# Shaping a nanobody against a plant thioredoxin

The target is a thioredoxin from a flowering plant, a small protein that reduces disulfide bonds. Its binding site spans two helical stretches and the neighboring strands and loops, offering acidic side chains beside a hydrophobic patch.

Target sequence: MAEEGQVITCRTEAAWNEQIQKGNDSNKLIVVDFTASWCGPCRMIAPFLAELAKKLPTVTFLKVDVDELKTVAADWAVEAMPTFMFLKGGKIVDKIVGAKKEELQQTIAKHMNSASA

Starting nanobody (VHH) sequence: EVQLVESGGGVVQPGGSLRLSCAASGFTFFIMVIYWYRQAAGIERELIARINVVDDTDYVDSVKGRFTISRDNSENTMYLQMNSLRAEDTGLYYCAKRGSGGSGRRRDFIWGQGTLVTVSS

Predicted structure:
């Protein structure tokens, strides 16, 4: 309910799996922010991501701290923060490494209403 | 309910090939690391191959160059192509995934029932 329109922090692997399944079952674009508390660029882009979530309630925005969920980060081969993964239709459809606001907006717009590649 | 079901095992001559399948259900397949293990009679299961979420693969030395792991996310299926089979490849082959609440240790894995591969002259 209140989770639409905000960035959802996944603190357990079970919560992570649940959020992915929920977003994918609803055929939503899922944007995953792999972040770390020590990451300066991650903190700088976080308010921007929060604003995008408010404006785009049809997009699921998830956040995973790579130090809290090390296994998930390793499974996804995340080596730099922030890394944004874009998921739709049971596929990884795009990836951005770094705090690139314009590219983030463009990539979201590209995939919001498109059929999965 | 989480299920993994292996198939494709059989009897083959040395030097032959088999393709194993692991059909998955009850979980979101494309975000999971999936493993192949094998178990020869009287010994513990051994990891032989794994494929991660971004399709990076890893193999134990004894199968490297002969076995290829792959996945088809649209079919929720993982495959193991086994070429140049040897007698020592005989065993029960399992696919597995990490349990959702587990520590990542083998004891917390969810396993299929296994498919038997017999390599005999």
């Amino acid at each position: 309910m209140a989770e639409e329109g905000q960035v959802i922090t996944c603190r357990t692997e079970a919560a992570w799996n649940e959020q992915i399944q929920k977003g994918n079952d609803s055929n939503k674009l899922i944007v995953v922010d792999f972040t770390a508390s020590w990451c300066g660029p991650c903190r700088m882009i976080a308010p921007f991501l929060a604003e995008l979530a408010k404006k785009l309630p049809t997009v699921t925005f998830l956040k995973v701290d790579v130090d809290e969920l090390k296994t998930v980060a390793a499974d996804w081969a995340v080596e730099a923060m922030p890394t944004f993964m874009f998921l739709k239709g049971g596929k990884i459809v795009d990836k951005i490494v770094g705090a690139k606001k314009e590219e983030l907006q463009q990539t979201i717009a590209k995939h919001m209403n498109s059929a999965s590649a | 309910e989480v299920q993994l079901v292996e198939s494709g095992g059989g009897v083959v001559q040395p030097g032959g090939s088999l393709r194993l399948s692991c059909a998955a259900s009850g979980f979101t397949f494309f975000i999971m690391v999936i493993y192949w293990y094998r178990q020869a009679a009287g010994i513990e299961r051994e990891l032989i191959a794994r494929i991660n979420v971004v399709d990076d693969t890893d193999y134990v030395d004894s199968v490297k160059g002969r076995f290829t792991i792959s996945r088809d996310n649209s079919e929720n299926t993982m495959y193991l192509q086994m070429n140049s089979l040897r007698a020592e490849d005989t065993g029960l082959y399992y696919c597995a995934k990490r349990g959702s609440g587990g520590s990542g240790r083998r004891r917390d894995f969810i396993w299929g029932q296994g498919t038997l591969v017999t390599v005999s002259s």

Residues are numbered sequentially along each chain, not by an antibody scheme. All complexes here are computer models, and the outcomes drawn from them are predictions rather than measurements.

At the start, the binder's CDR1 and CDR2 loops lie against the target around its Ile20, Asp75 and Trp76, while binder Arg98 in CDR3 forms salt bridges with target Glu13 and Asp75. Each variant is made from, and compared with, the best design so far, called the parent sequence.

## F30I

Binder Phe30 in CDR1 rests against target Ile20, Leu87, Gly90 and Lys91. Can isoleucine, also hydrophobic, do the same job?

The variant ranks lower, so Phe30 stays. No reliable bound arrangement emerges, but a shorter, branched side chain probably covers this patch less well than a flat ring.

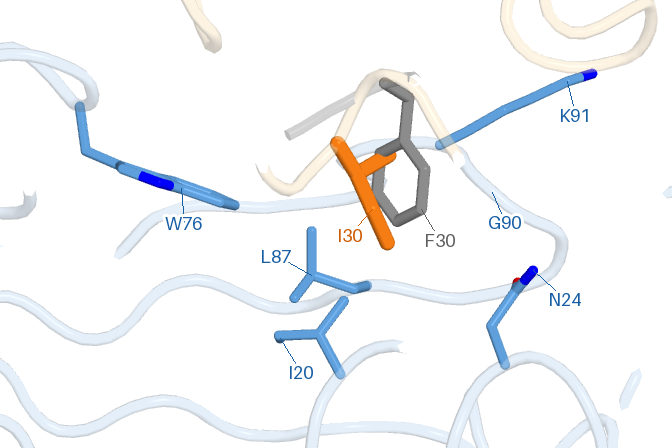
F30I near target Ile20, Leu87 and Lys91, with the old side chain in gray, the new one in orange and target residues in blue. Each close-up shows one of several predicted models, with close polar atoms joined by dashes; the discussion ignores those that don't recur across predictions.

## F30A

What if binder Phe30, with its ring against target Ile20 and Leu87, is trimmed to alanine?

This is predicted to weaken binding greatly and is dropped. The binder's placement is uncertain, though a lone methyl group would plausibly leave even more hydrophobic surface uncovered than isoleucine does.

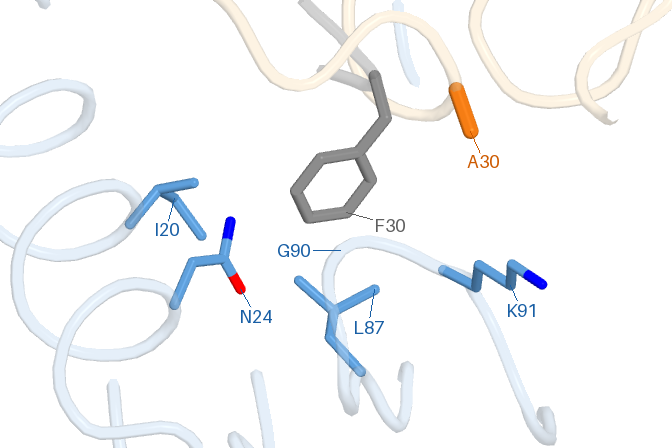
F30A beside target Ile20, Leu87, Gly90 and Lys91.

## M32P

Binder Met32 in CDR1 only grazes target Asn17. Does so light a contact leave the position open to proline?

The variant is far inferior by the score, and Met32 remains. No dependable complex is modeled. Proline restricts the backbone and removes its amide hydrogen, so it may distort the loop that positions the neighboring contact residues.

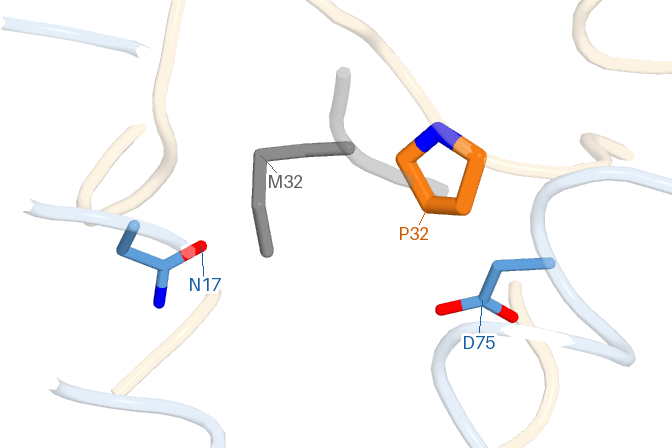
M32P with target Asn17 and Asp75.

## V33Y

Binder Val33 in CDR1 sits against target Asp75. How does tyrosine, larger and able to donate a hydrogen bond, fare here?

It is predicted to be severely damaging and is not kept. The model cannot place this binder with confidence; the ring may simply need more room than valine leaves.

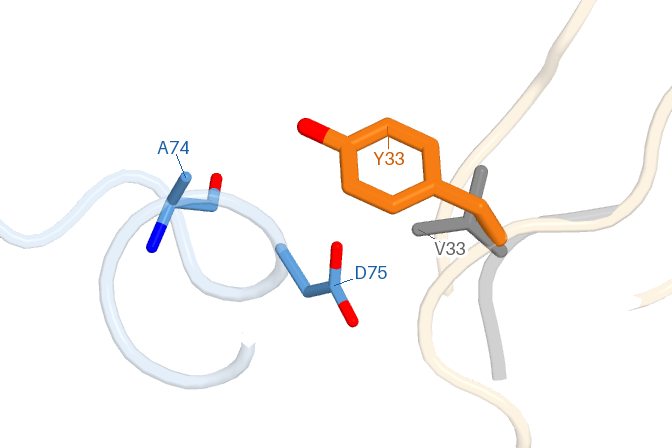
V33Y laid onto the earlier design's pose, near target Ala74 and Asp75.

## V53P

Binder Val53 in CDR2 touches target Asp75 and Trp76, and its backbone hydrogen bonds to that of Asp75. What does proline do in its place?

The change is predicted to strengthen binding and enters the parent sequence. Pro53 still touches both target residues, although the hydrogen bond disappears. Its ring may hold the loop in a suitable shape, outweighing that loss.

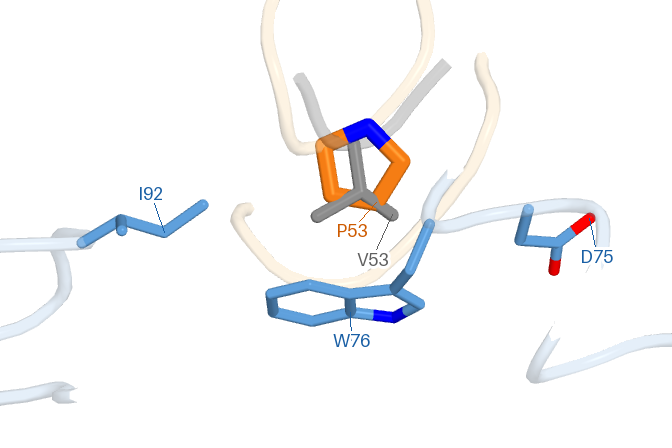
V53P with target Asp75, Trp76 and Ile92.

## S100E/G104Y

Binder Ser100 and Gly104 in CDR3 make no lasting contact with the target. What happens when they become glutamate and tyrosine?

The variant ranks higher, and both changes carry forward. Glu100 lies against target Glu13 and Ala14 and hydrogen bonds to Asn17. Tyr104 rests on target Thr71 and Ala74, hydrogen bonding to the backbones of Thr71 and Asp75 and to the Asp75 side chain.

Elsewhere, binder Val54 meets target Trp76 and the binder's Gly101 backbone bonds to target Glu13, while binder Ile31 loses touch with target Asn17. The wider CDR3 footprint probably helps, but neither change can take the credit alone.

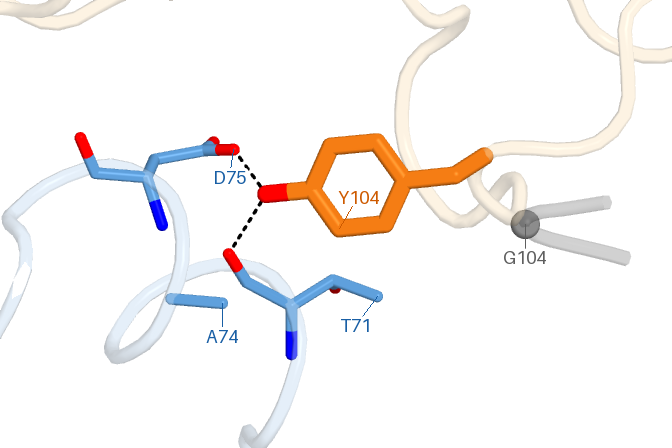
G104Y near target Thr71, Ala74 and Asp75, with the old binder laid onto the new pose.

## P53I/E100F

Binder Pro53 contacts target Asp75 and Trp76, while binder Glu100 meets target Glu13, Ala14 and Asn17. Do isoleucine and phenylalanine suit these places?

The pair ranks far lower and is set aside. With no trustworthy complex, the cause is unclear: a looser CDR2, a lost hydrogen bond to target Asn17, or both could contribute.

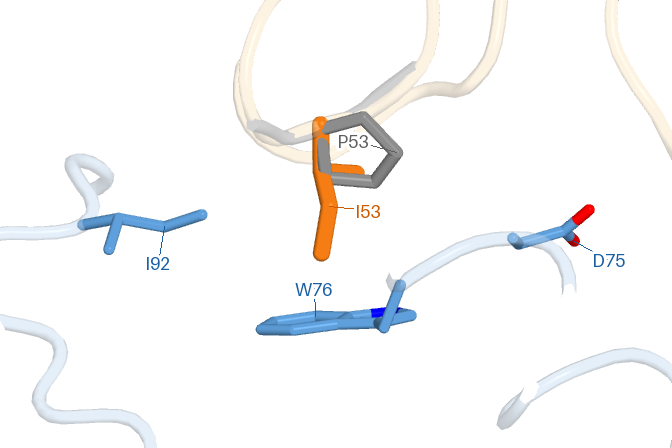
P53I with target Asp75, Trp76 and Ile92.

## E100P

Binder Glu100 reaches target Glu13, Ala14 and Asn17. How does proline compare at this point in CDR3?

It is inferior by the score, so glutamate stays. Pro100 has no stable target contact, and the backbone bond from binder Gly101 to target Glu13 also goes. Proline probably both removes a useful side chain and shifts its neighbor.

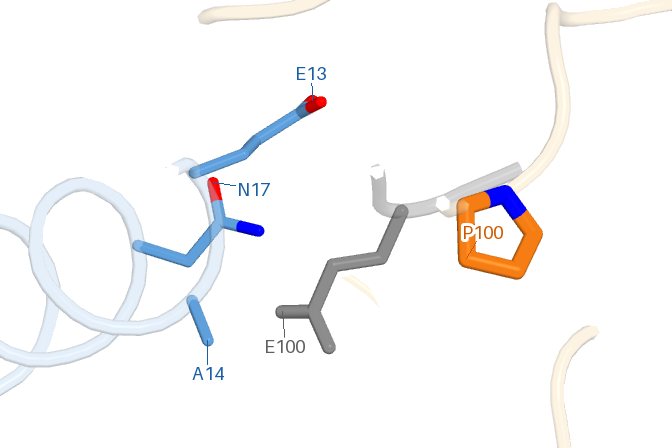
E100P beside target Glu13, Ala14 and Asn17.

## V54L

In the parent sequence, binder Val54 in CDR2 touches target Trp76 and Met85. Is there room for leucine?

The change is predicted to be advantageous and is retained. Leu54 keeps those contacts and also reaches target Ile92. Its extra length likely fills this hydrophobic patch more completely.

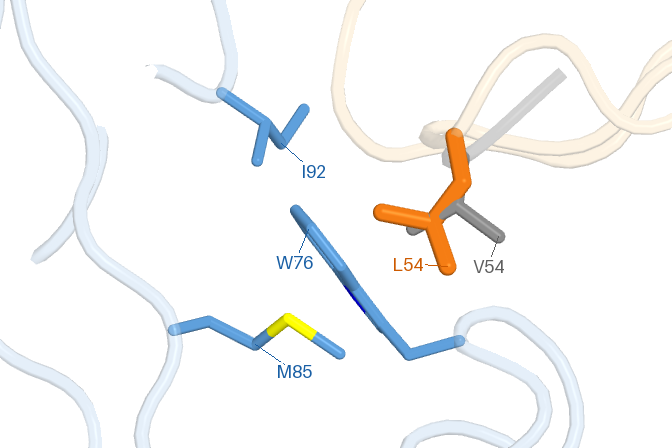
V54L with target Trp76, Met85 and Ile92.

## V33W

Binder Val33 still lies against target Asp75. What does tryptophan's broad ring bring?

The variant ranks far lower, and valine remains. Trp33 touches target Asp75 and adds a hydrogen bond to its backbone, so the contacts alone do not explain the result. Together with V33Y, it suggests that bulky aromatics fit poorly here.

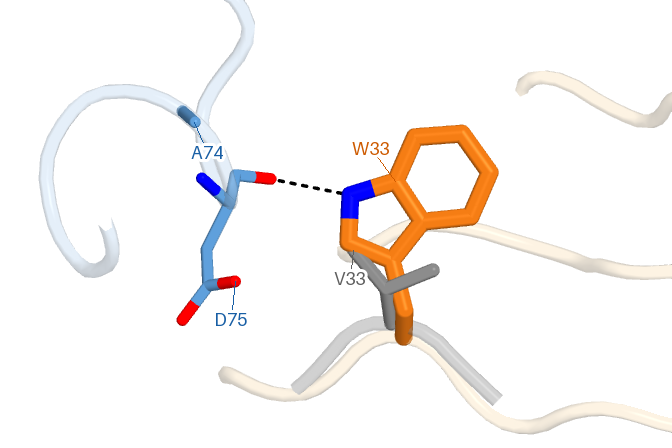
V33W near target Ala74 and Asp75.

## E100S/S103I

Binder Glu100 engages target Glu13, Ala14 and Asn17, whereas binder Ser103 merely brushes target Thr71. What follows if the first returns to serine and the second becomes isoleucine?

Together they are predicted to weaken binding sharply, and neither is kept. Ser100 makes no persistent contact, and Ile103 still only skims target Thr71. Binder Tyr104 also loses its packing against target Thr71 and its bonds to the Thr71 and Asp75 backbones, suggesting that the disturbance spreads along CDR3.

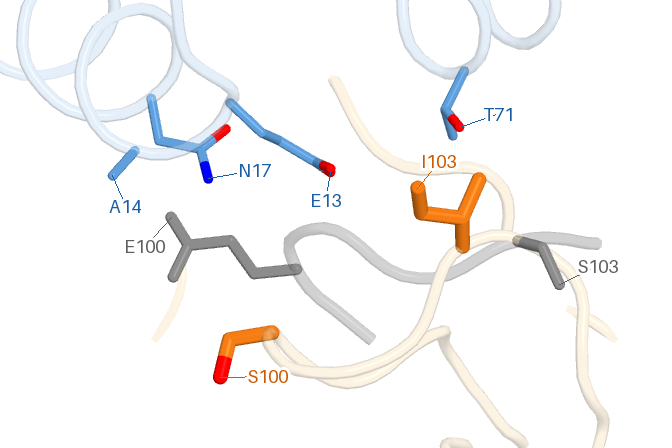
E100S/S103I with target Glu13, Ala14, Asn17 and Thr71.

## F30T/E100R

Binder Phe30 now covers target Ile20, Asn24, Leu87, Gly90 and Lys91, and binder Glu100 lies beside the target's acidic Glu13. How do threonine at 30 and a positive arginine at 100 perform?

The variant is far inferior by the score and is discarded. It yields no convincing bound arrangement. Losing the ring is a likely contributor, given the earlier changes at 30, but arginine's share cannot be separated.

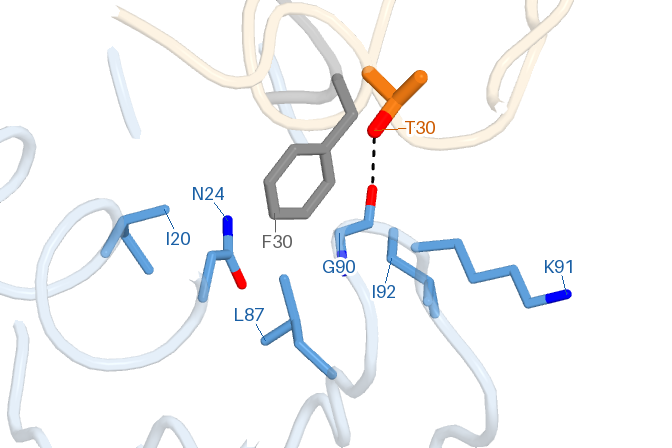
F30T near target Ile20, Asn24, Leu87 and Lys91.

## P53M

Binder Pro53 sits against target Asp75 and Trp76. Can a longer, flexible methionine make use of this surface?

The change is predicted to be very damaging, so proline stays. The binding geometry is unresolved. Added length may crowd the interface while the loop loses proline's restraint.

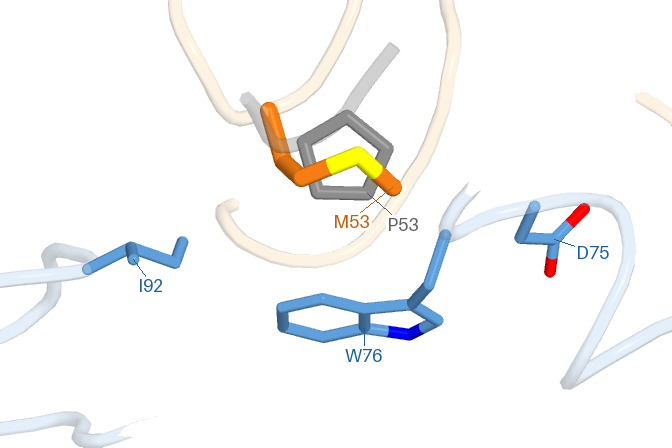
P53M with target Asp75, Trp76 and Ile92.

## G99R

Binder Gly99 in CDR3 makes only glancing contact with target Glu13. What is the effect of arginine here?

The variant is superior by the score and becomes the parent sequence. Arg99 still hardly meets target Glu13, and binder Pro53 loses contact with target Asp75, so direct contacts do not explain the gain. Longer-range attraction to the acidic site or a less flexible backbone might.

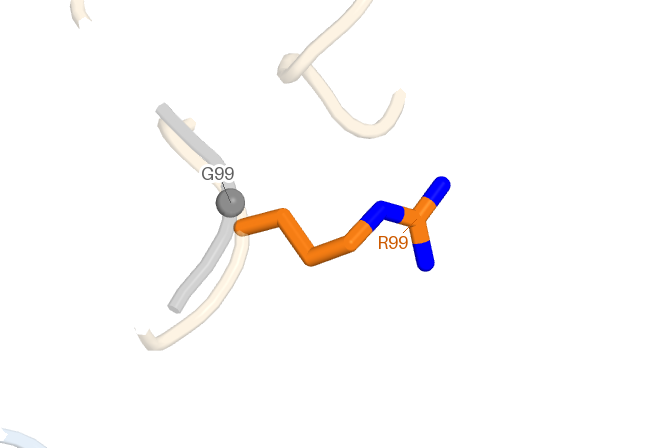
G99R, with no target residue close enough to be drawn.

## Y104F

Binder Tyr104 leans on target Thr71 and Ala74 and hydrogen bonds with Thr71 and Asp75. Does removing its hydroxyl matter?

The change is predicted to be tolerated, ranking about the same, and the parent sequence keeps tyrosine. Phe104 preserves the packing without the hydrogen bonds, which suggests that the ring supplies most of what this position contributes.

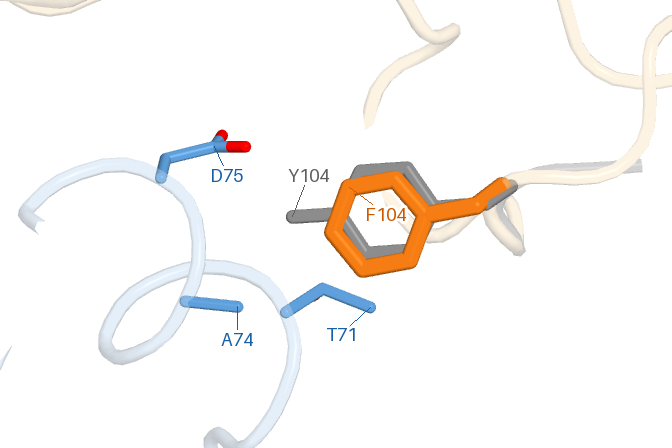
Y104F beside target Thr71, Ala74 and Asp75.

## F30Y/I31L

Binder Phe30 contacts target Ile20, Asn24, Leu87, Gly90 and Lys91, and binder Ile31 touches target Ile20 and Trp76. How do their close relatives, tyrosine and leucine, compare?

The pair ranks far lower and is not carried forward. Tyr30 gains a hydrogen bond to target Asn24 but loses Leu87. Leu31 keeps the same partners, and its backbone bonds to target Trp76. The hydroxyl may draw the ring away from hydrophobic surface, though either change could be responsible.

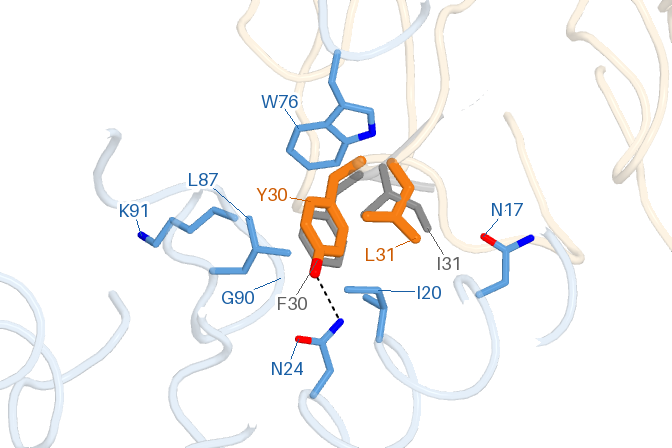
F30Y/I31L with target Ile20, Asn24, Trp76 and Leu87.

## E100R/G101P

Binder Glu100 meets target Glu13, Ala14 and Asn17, and the binder's Gly101 backbone bonds to target Glu13. What happens with arginine and proline in their places?

The changes are predicted to weaken binding greatly, leaving the parent sequence in place. No reliable complex shows why. Proline cannot donate glycine's backbone hydrogen bond, and arginine may fit poorly where glutamate sits.

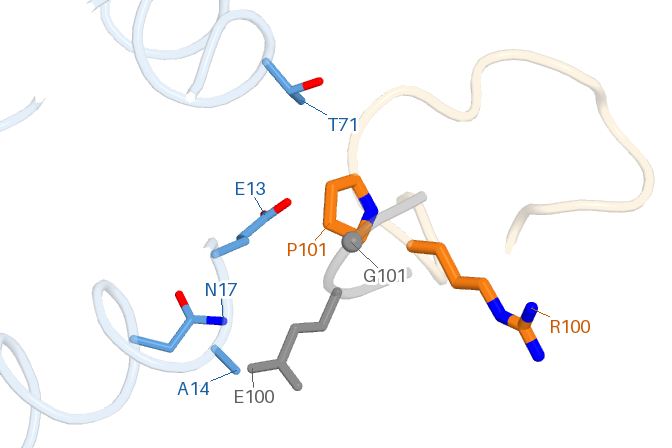
E100R/G101P near target Glu13, Ala14, Asn17 and Thr71.

## The resulting design

The best design overall carries V53P/V54L/G99R/S100E/G104Y. It ranks far higher than the start, and its interface is modeled with confidence.

Final sequence: EVQLVESGGGVVQPGGSLRLSCAASGFTFFIMVIYWYRQAAGIERELIARINPLDDTDYVDSVKGRFTISRDNSENTMYLQMNSLRAEDTGLYYCAKRREGGSYRRRDFIWGQGTLVTVSS

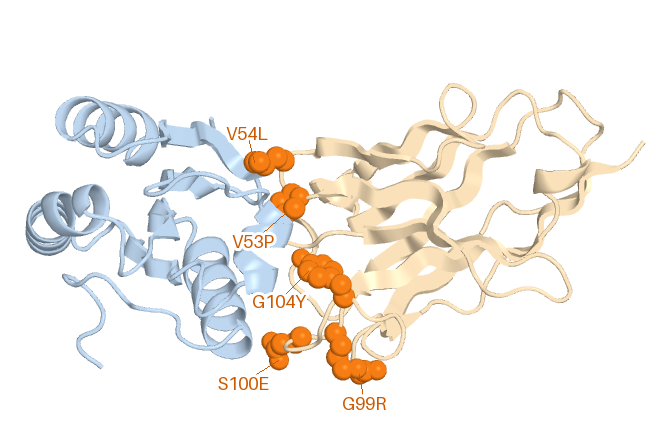
The whole final complex, with the target in pale blue, the binder in pale orange and side chains that differ from the start as orange spheres.

## What this target wants from a binder

In the binder's CDR1, the predictions favor phenylalanine at 30 against target Ile20 and Leu87, alongside binder Ile31, and a compact valine at 33 beside target Asp75. In CDR2, they favor proline at 53 against target Trp76 and leucine at 54 reaching target Met85 and Ile92.

The favored CDR3 keeps Arg98 paired with target Glu13 and Asp75. It has arginine at 99, glutamate at 100 bonding to target Asn17, and glycine at 101 offering its backbone to target Glu13. At 104, either tyrosine or phenylalanine can cover target Thr71 and Ala74.

The predictions argue against smaller side chains at binder position 30, bulky aromatics at 33, methionine at 53, and proline at 32 or 100. They also caution against choosing a change for its hydrogen bonds alone, since packing and loop shape appear to matter more at this site.